User: What surface of the prohead protease does this 77-residue minibinder cover?

Target sequence: MTIQSLILSKLRELPVPVAFETHFEKENMYVVFFINDERPLFCADDEEQLTKYFIQVDIWSKGDYTEIEKQVKQKMRELGAIRTSAFGLYAPDIQMYQKVLRFVMSMPA

Starting binder: GLSEDEREERIQQMLKEFVSNMDPEKAEKKVKELKEEFEKAKAAGEEAYGLTEEDLNFVLGFMKRQIPLTKFRLANQ

Advisor: It covers a face of strands and neighboring loops, where aromatic and aliphatic side chains lie among polar and charged ones. The binder meets it mainly through helices 1 and 3. All structures and binding effects here are computed, not measured.

User: Binder E8 in helix 1 forms a salt bridge with target R102, and F58 in helix 3 rests against target Q56, F87, V100 and R102. What does E8->G + F58->N do?

Advisor: It is predicted to weaken binding greatly, leaving no reliable pose. Losing the charge pair, the aromatic packing or helix stability could each contribute. The start remains the parent sequence, the best so far, on which each step builds.

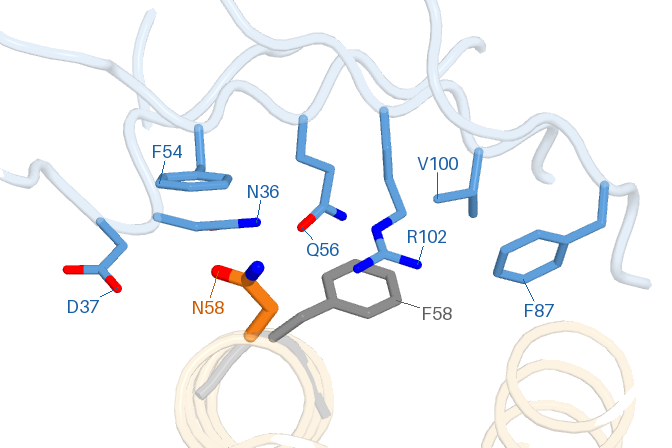
F58->N is overlaid on the parent pose, old side chain gray and new orange, with target Q56, F87, V100 and R102 in blue. In every panel, a dashed line is a polar contact in that particular model; the text follows the consensus of the predictions, so the two can differ.

User: In helix 3, Q66 touches target W60 and hydrogen-bonds to target Q98, while F72 lies against target H23 and E25. What about Q66->D + F72->Y?

Advisor: The modelled interaction gets much weaker, and the binder cannot be placed with confidence. Aspartate may be too short to replace glutamine, though the pair does not separate the mutations.

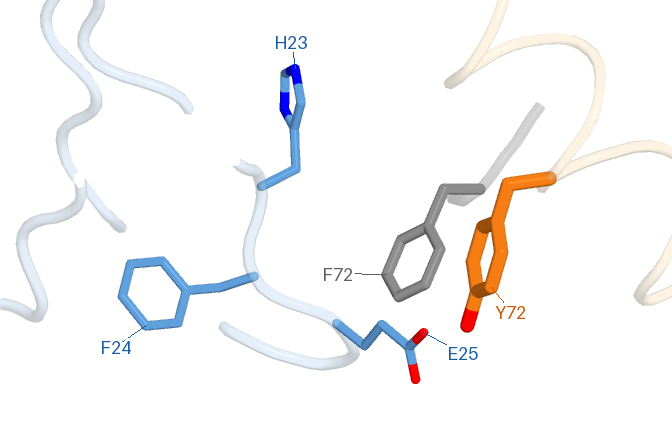
F72->Y is shown with target H23, F24 and E25.

User: And R65->V + R73->V, also in helix 3? R65 touches target F34 and hydrogen-bonds to target N36 and Q56. R73 bonds to the backbone of target F24 and E25 and touches target I94 and M96.

Advisor: This step is computed to be unfavorable. V65 still meets target F34, and V73 meets target H23 and I94, but the arginines' hydrogen bonds disappear. That loss, or valine's poor fit to helices, may be responsible.

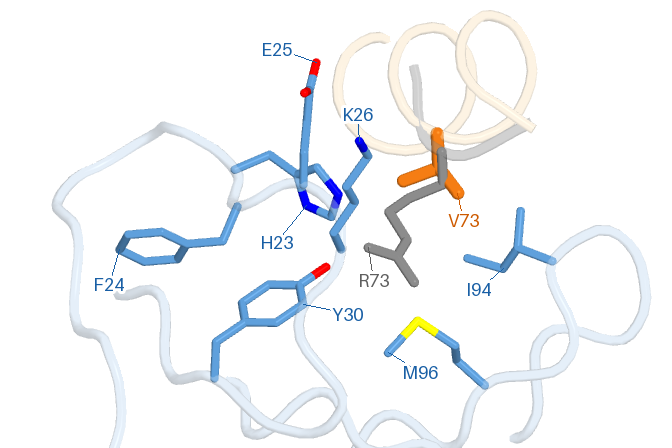
R73->V is shown with target H23, F24, E25, I94 and M96.

User: Loop residue M22 makes a backbone hydrogen bond with target D93. How does M22->L + Q66->H fare, which also changes the partner of target W60 and Q98?

Advisor: Predicted binding is far weaker, with no dependable pose. Leucine retains the backbone groups, so histidine's rigid ring is a plausible but unproven cause.

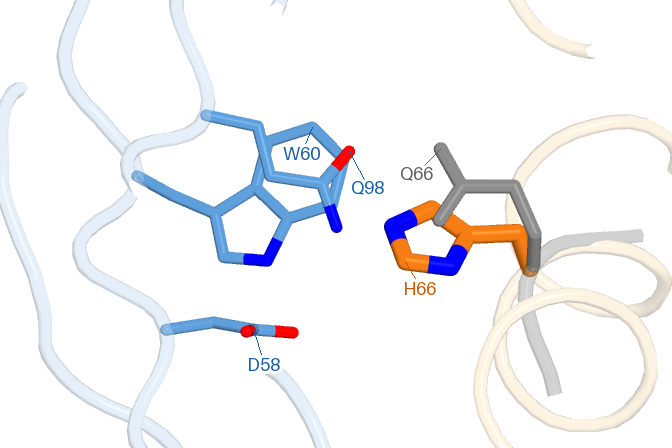
Q66->H is overlaid on the parent pose beside target D58, W60 and Q98.

User: D55 in helix 3 pairs with target R102, and R73 holds the backbone of target F24 and E25. What follows from D55->V + R73->Q?

Advisor: The pair is computed to be strongly unfavorable. No trustworthy complex emerges, perhaps because valine cannot form the salt bridge and glutamine lacks arginine's reach.

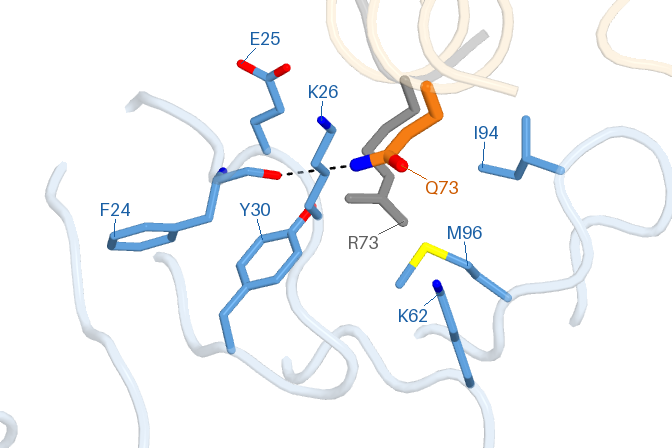
R73->Q is shown with target F24, E25, I94 and M96.

User: K16 in helix 1 leans on target L89. What does K16->Q do?

Advisor: It is predicted to strengthen binding greatly, and joins the parent sequence. Q16 keeps that packing and hydrogen-bonds to the backbone of target Y90. Binder E8 and Q12 now bond to the backbone of target A86 and G88, and I11 reaches target F87. The neutral amide seems to settle helix 1 along the strand, outweighing lost contacts such as E8's salt bridge.

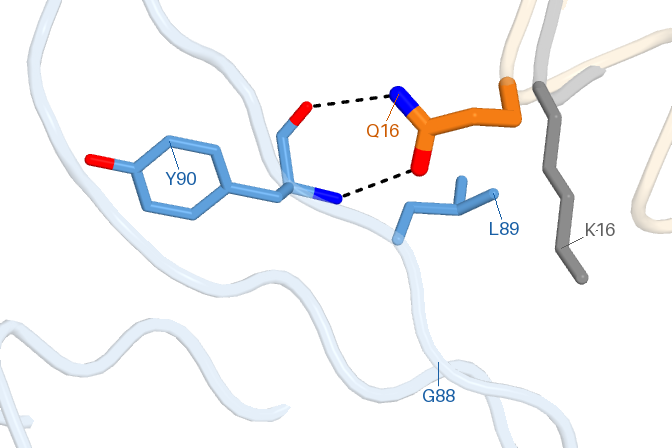
K16->Q is shown with target G88, L89 and Y90.

User: With I11 on target F87 and F72 on target E25, what about I11->W + F72->R?

Advisor: The modelled interaction gets far weaker. W11 stays on target F87 and R72 meets target H23, but E8 and Q12 lose their hydrogen bonds to the strand. The bulky indole may displace helix 1, though R72 could share the blame.

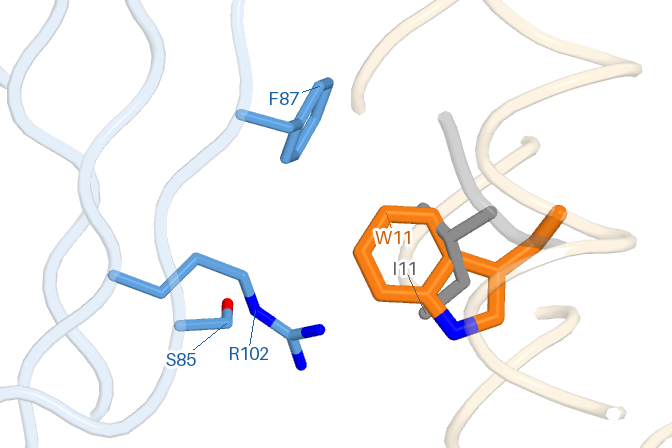
I11->W is shown with target S85, F87 and R102.

User: E8 hydrogen-bonds to target S85 and A86, and Q16 to target Y90. How does E8->F + Q16->D compare?

Advisor: It is computed to be very unfavorable, and the pose becomes uncertain. Neither phenylalanine nor the shorter, charged aspartate is likely to reproduce those bonds.

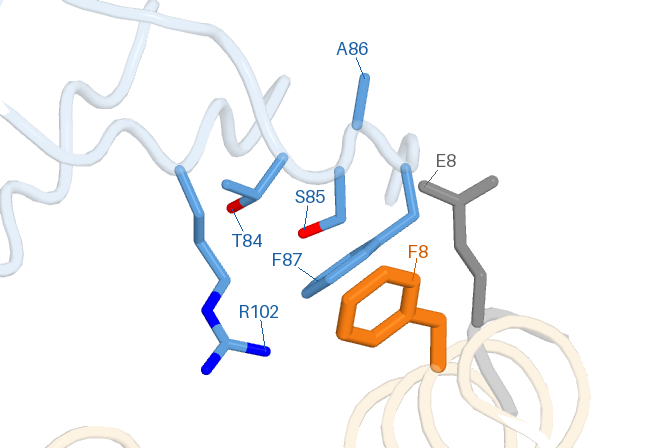
E8->F is shown with target S85, A86, F87 and R102.

User: What about R65->N, where arginine touches target F34 and bonds to target N36 and Q56?

Advisor: Predicted binding is essentially unchanged, so the parent sequence stays. N65 touches target F34 without those hydrogen bonds, while binder F62 gains contact with target Q56. The bonds appear dispensable here, or the new packing compensates.

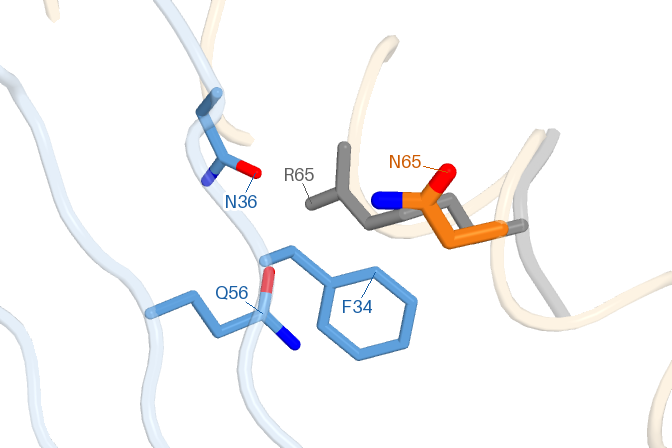
R65->N is shown with target F34, N36 and Q56.

User: Q12 touches target F87 and bonds to the backbone of target G88, while P68 in helix 3 has no lasting target contact. What does Q12->I + P68->K give?

Advisor: The modelled interaction gets stronger, and both mutations carry forward. I12 keeps the packing without the bond, and K68 makes no persistent contact. Binder F62 and L69 gain target Q56 and T22, respectively, while E8 and I11 lose contacts. Replacing proline may regularize helix 3, but neither mutation is isolated.

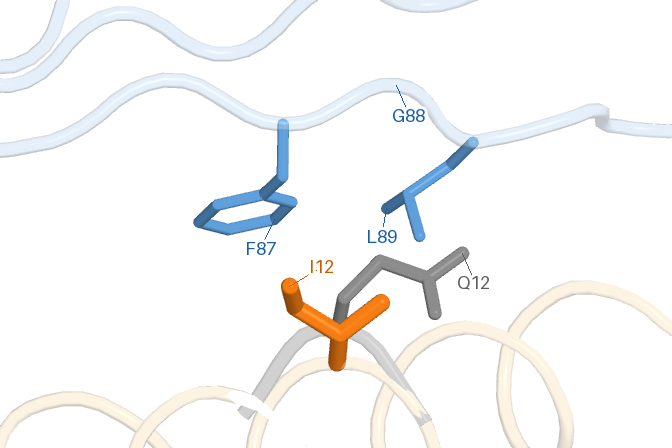
Q12->I is shown with target F87, G88 and L89.

User: Q66 still lies on target W60 and bonds to target Q98. And Q66->N?

Advisor: This mutation is predicted to weaken binding. N66 keeps the hydrogen bond but loses target W60, and neighboring contacts shift. Glutamine's extra methylene probably lets it serve both partners.

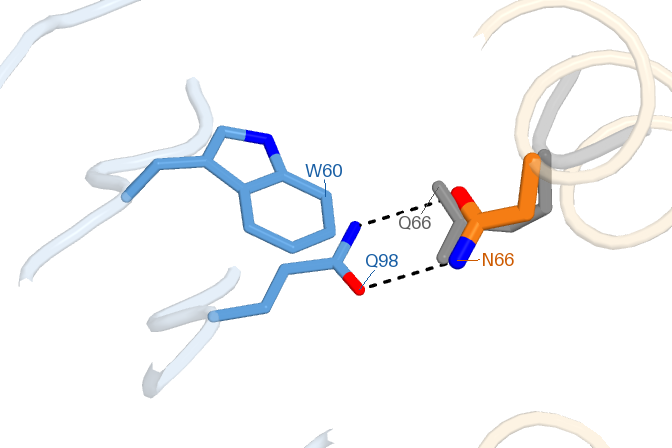
Q66->N is shown with target W60 and Q98.

User: F72 now only grazes target T22 and H23. What does F72->Y do alone?

Advisor: The computed effect is neutral, and F72 is retained. Tyrosine just brushes target E21, T22 and H23, so its hydroxyl apparently adds little. This points toward Q66->D as the problem in the earlier pair, although the parent sequence differs.

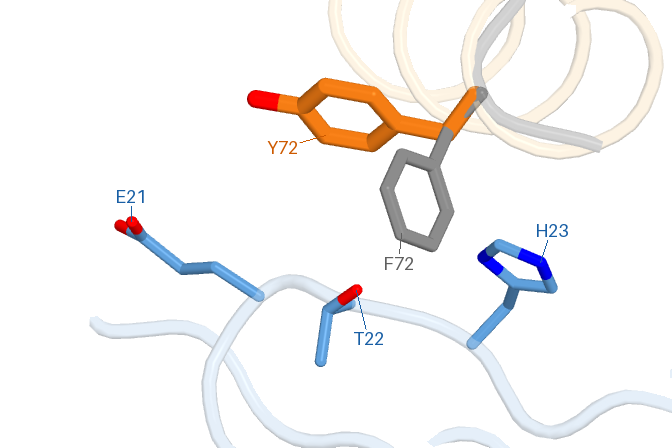
F72->Y is shown with target E21, T22 and H23.

User: I12 sits against target F87. What happens with I12->K?

Advisor: The modelled interaction holds about level, so I12 stays. Lysine also lies on target F87, presumably through its methylenes. Contacts regained by E8 and I11 may offset those lost by F62 and L69.

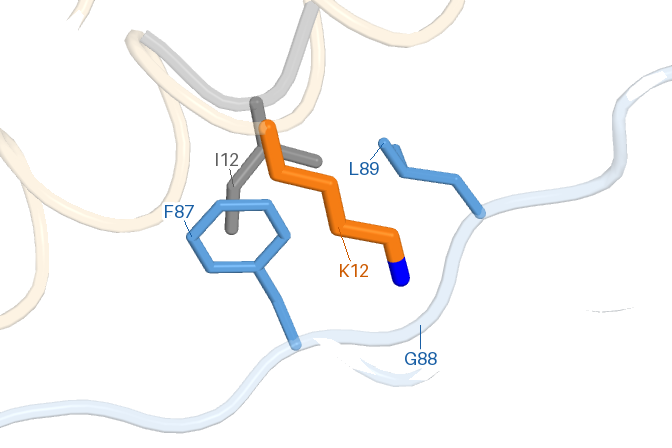
I12->K is shown with target F87, G88 and L89.

User: I12 and F58 share target F87, and F58 also meets target R102. What about I12->Y + F58->T?

Advisor: A large loss of binding is predicted, with no well-defined placement. Threonine probably cannot fill the ring's space, though tyrosine may also interfere.

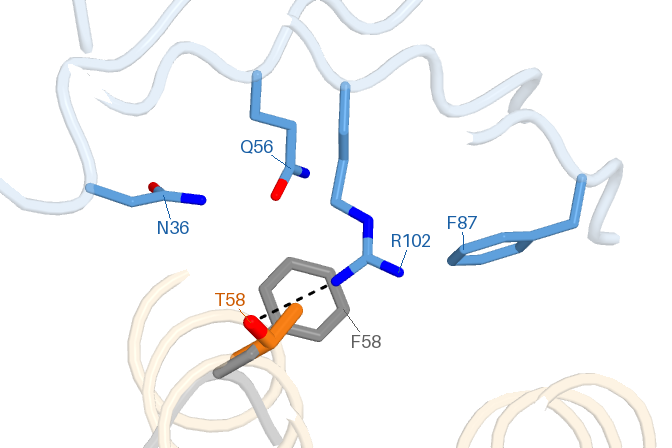
F58->T is shown with target N36, Q56, F87 and R102.

User: Q16 contacts target L89 and Y90, F58 contacts target F87 and R102, and N76 in helix 3 touches target E25. How does Q16->V + F58->E + N76->H fare?

Advisor: The combination is computed to be highly unfavorable and gives no reliable pose. It removes both a hydrogen-bonding amide and an aromatic ring, either of which might matter. The histidine's share is unknown.

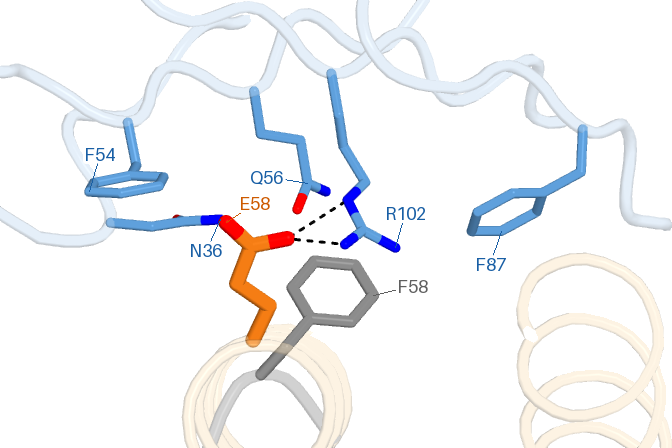
F58->E is shown with target F54, Q56, F87 and R102.

User: And F58->L alone, at that same contact with target F87 and R102?

Advisor: The modelled interaction gets much weaker. L58 keeps target R102 but loses target F87. Hydrophobicity alone seems insufficient, and the position probably needs phenylalanine's reach and flat face.

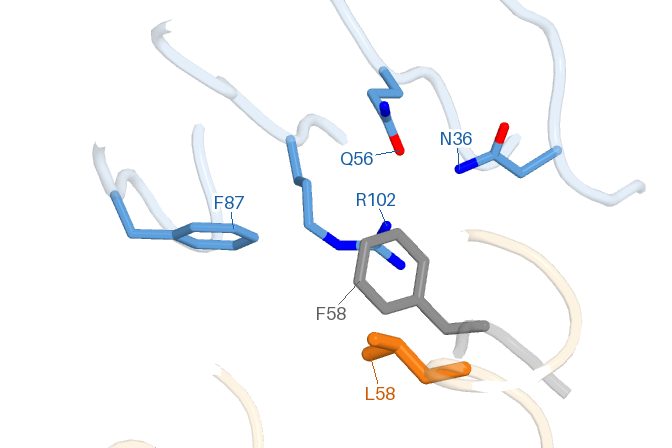
F58->L is shown with target N36, Q56, F87 and R102.

User: I12 rests on target F87, binder E54 in helix 3 skims target R39 and F54, and R65 engages target F34, N36 and Q56. What does I12->Q + E54->D + R65->N do?

Advisor: It is predicted to strengthen binding, and all three mutations are kept. Q12 regains the backbone of target G88, D54 forms a salt bridge with target R39, and E8 and I11 return to the strand. N65 touches target F34 and this time bonds to target N36 and Q56. The salt bridge may help, but no mutation can be credited separately.

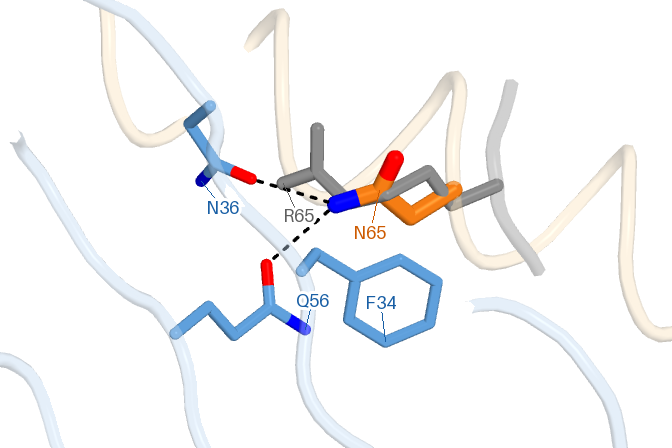
R65->N is shown with target F34, N36 and Q56.

User: Which variant ranks highest overall?

Advisor: That one, with far stronger predicted binding than the start and a confidently modelled interface. It differs from the start by K16->Q + E54->D + R65->N + P68->K.

Final binder: GLSEDEREERIQQMLQEFVSNMDPEKAEKKVKELKEEFEKAKAAGEEAYGLTEDDLNFVLGFMKNQIKLTKFRLANQ

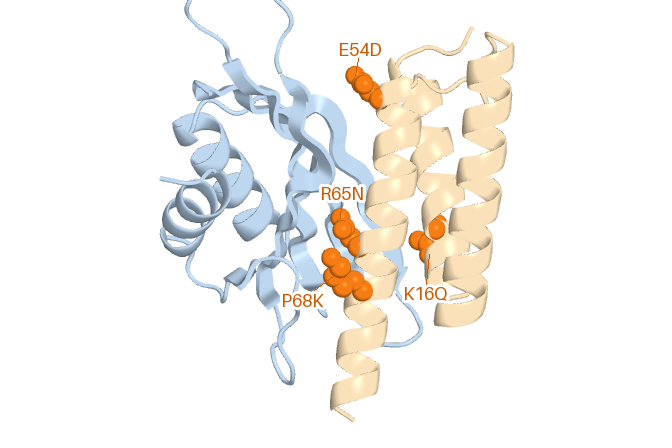
The final complex has the target in pale blue and the binder in pale orange, with side chains that differ from the start as orange spheres.

User: What does this target want from a binder?

Advisor: The predictions favor a hydrophobic center flanked by polar contacts. Binder L15, F58 and F62 cover target F87 and L89, and the evidence for an aromatic ring is clearest at 58. Helix 1 does best with glutamine at 16, bonding to the target backbone alongside E8 and Q12, though position 12 also accepts isoleucine or lysine.

On helix 3, they favor glutamine at 66 to span target W60 and Q98. Aspartates at 54 and 55 facing target R39 and R102, arginine at 73 and lysine rather than proline at 68 have support only from combined mutations. Position 65 takes arginine or asparagine, and 72 takes phenylalanine or tyrosine. The predictions argue against shrinking F58 or shortening Q66 and, less directly, against bulky aromatics at 8 and 11 or valines replacing the charged contacts of helix 3.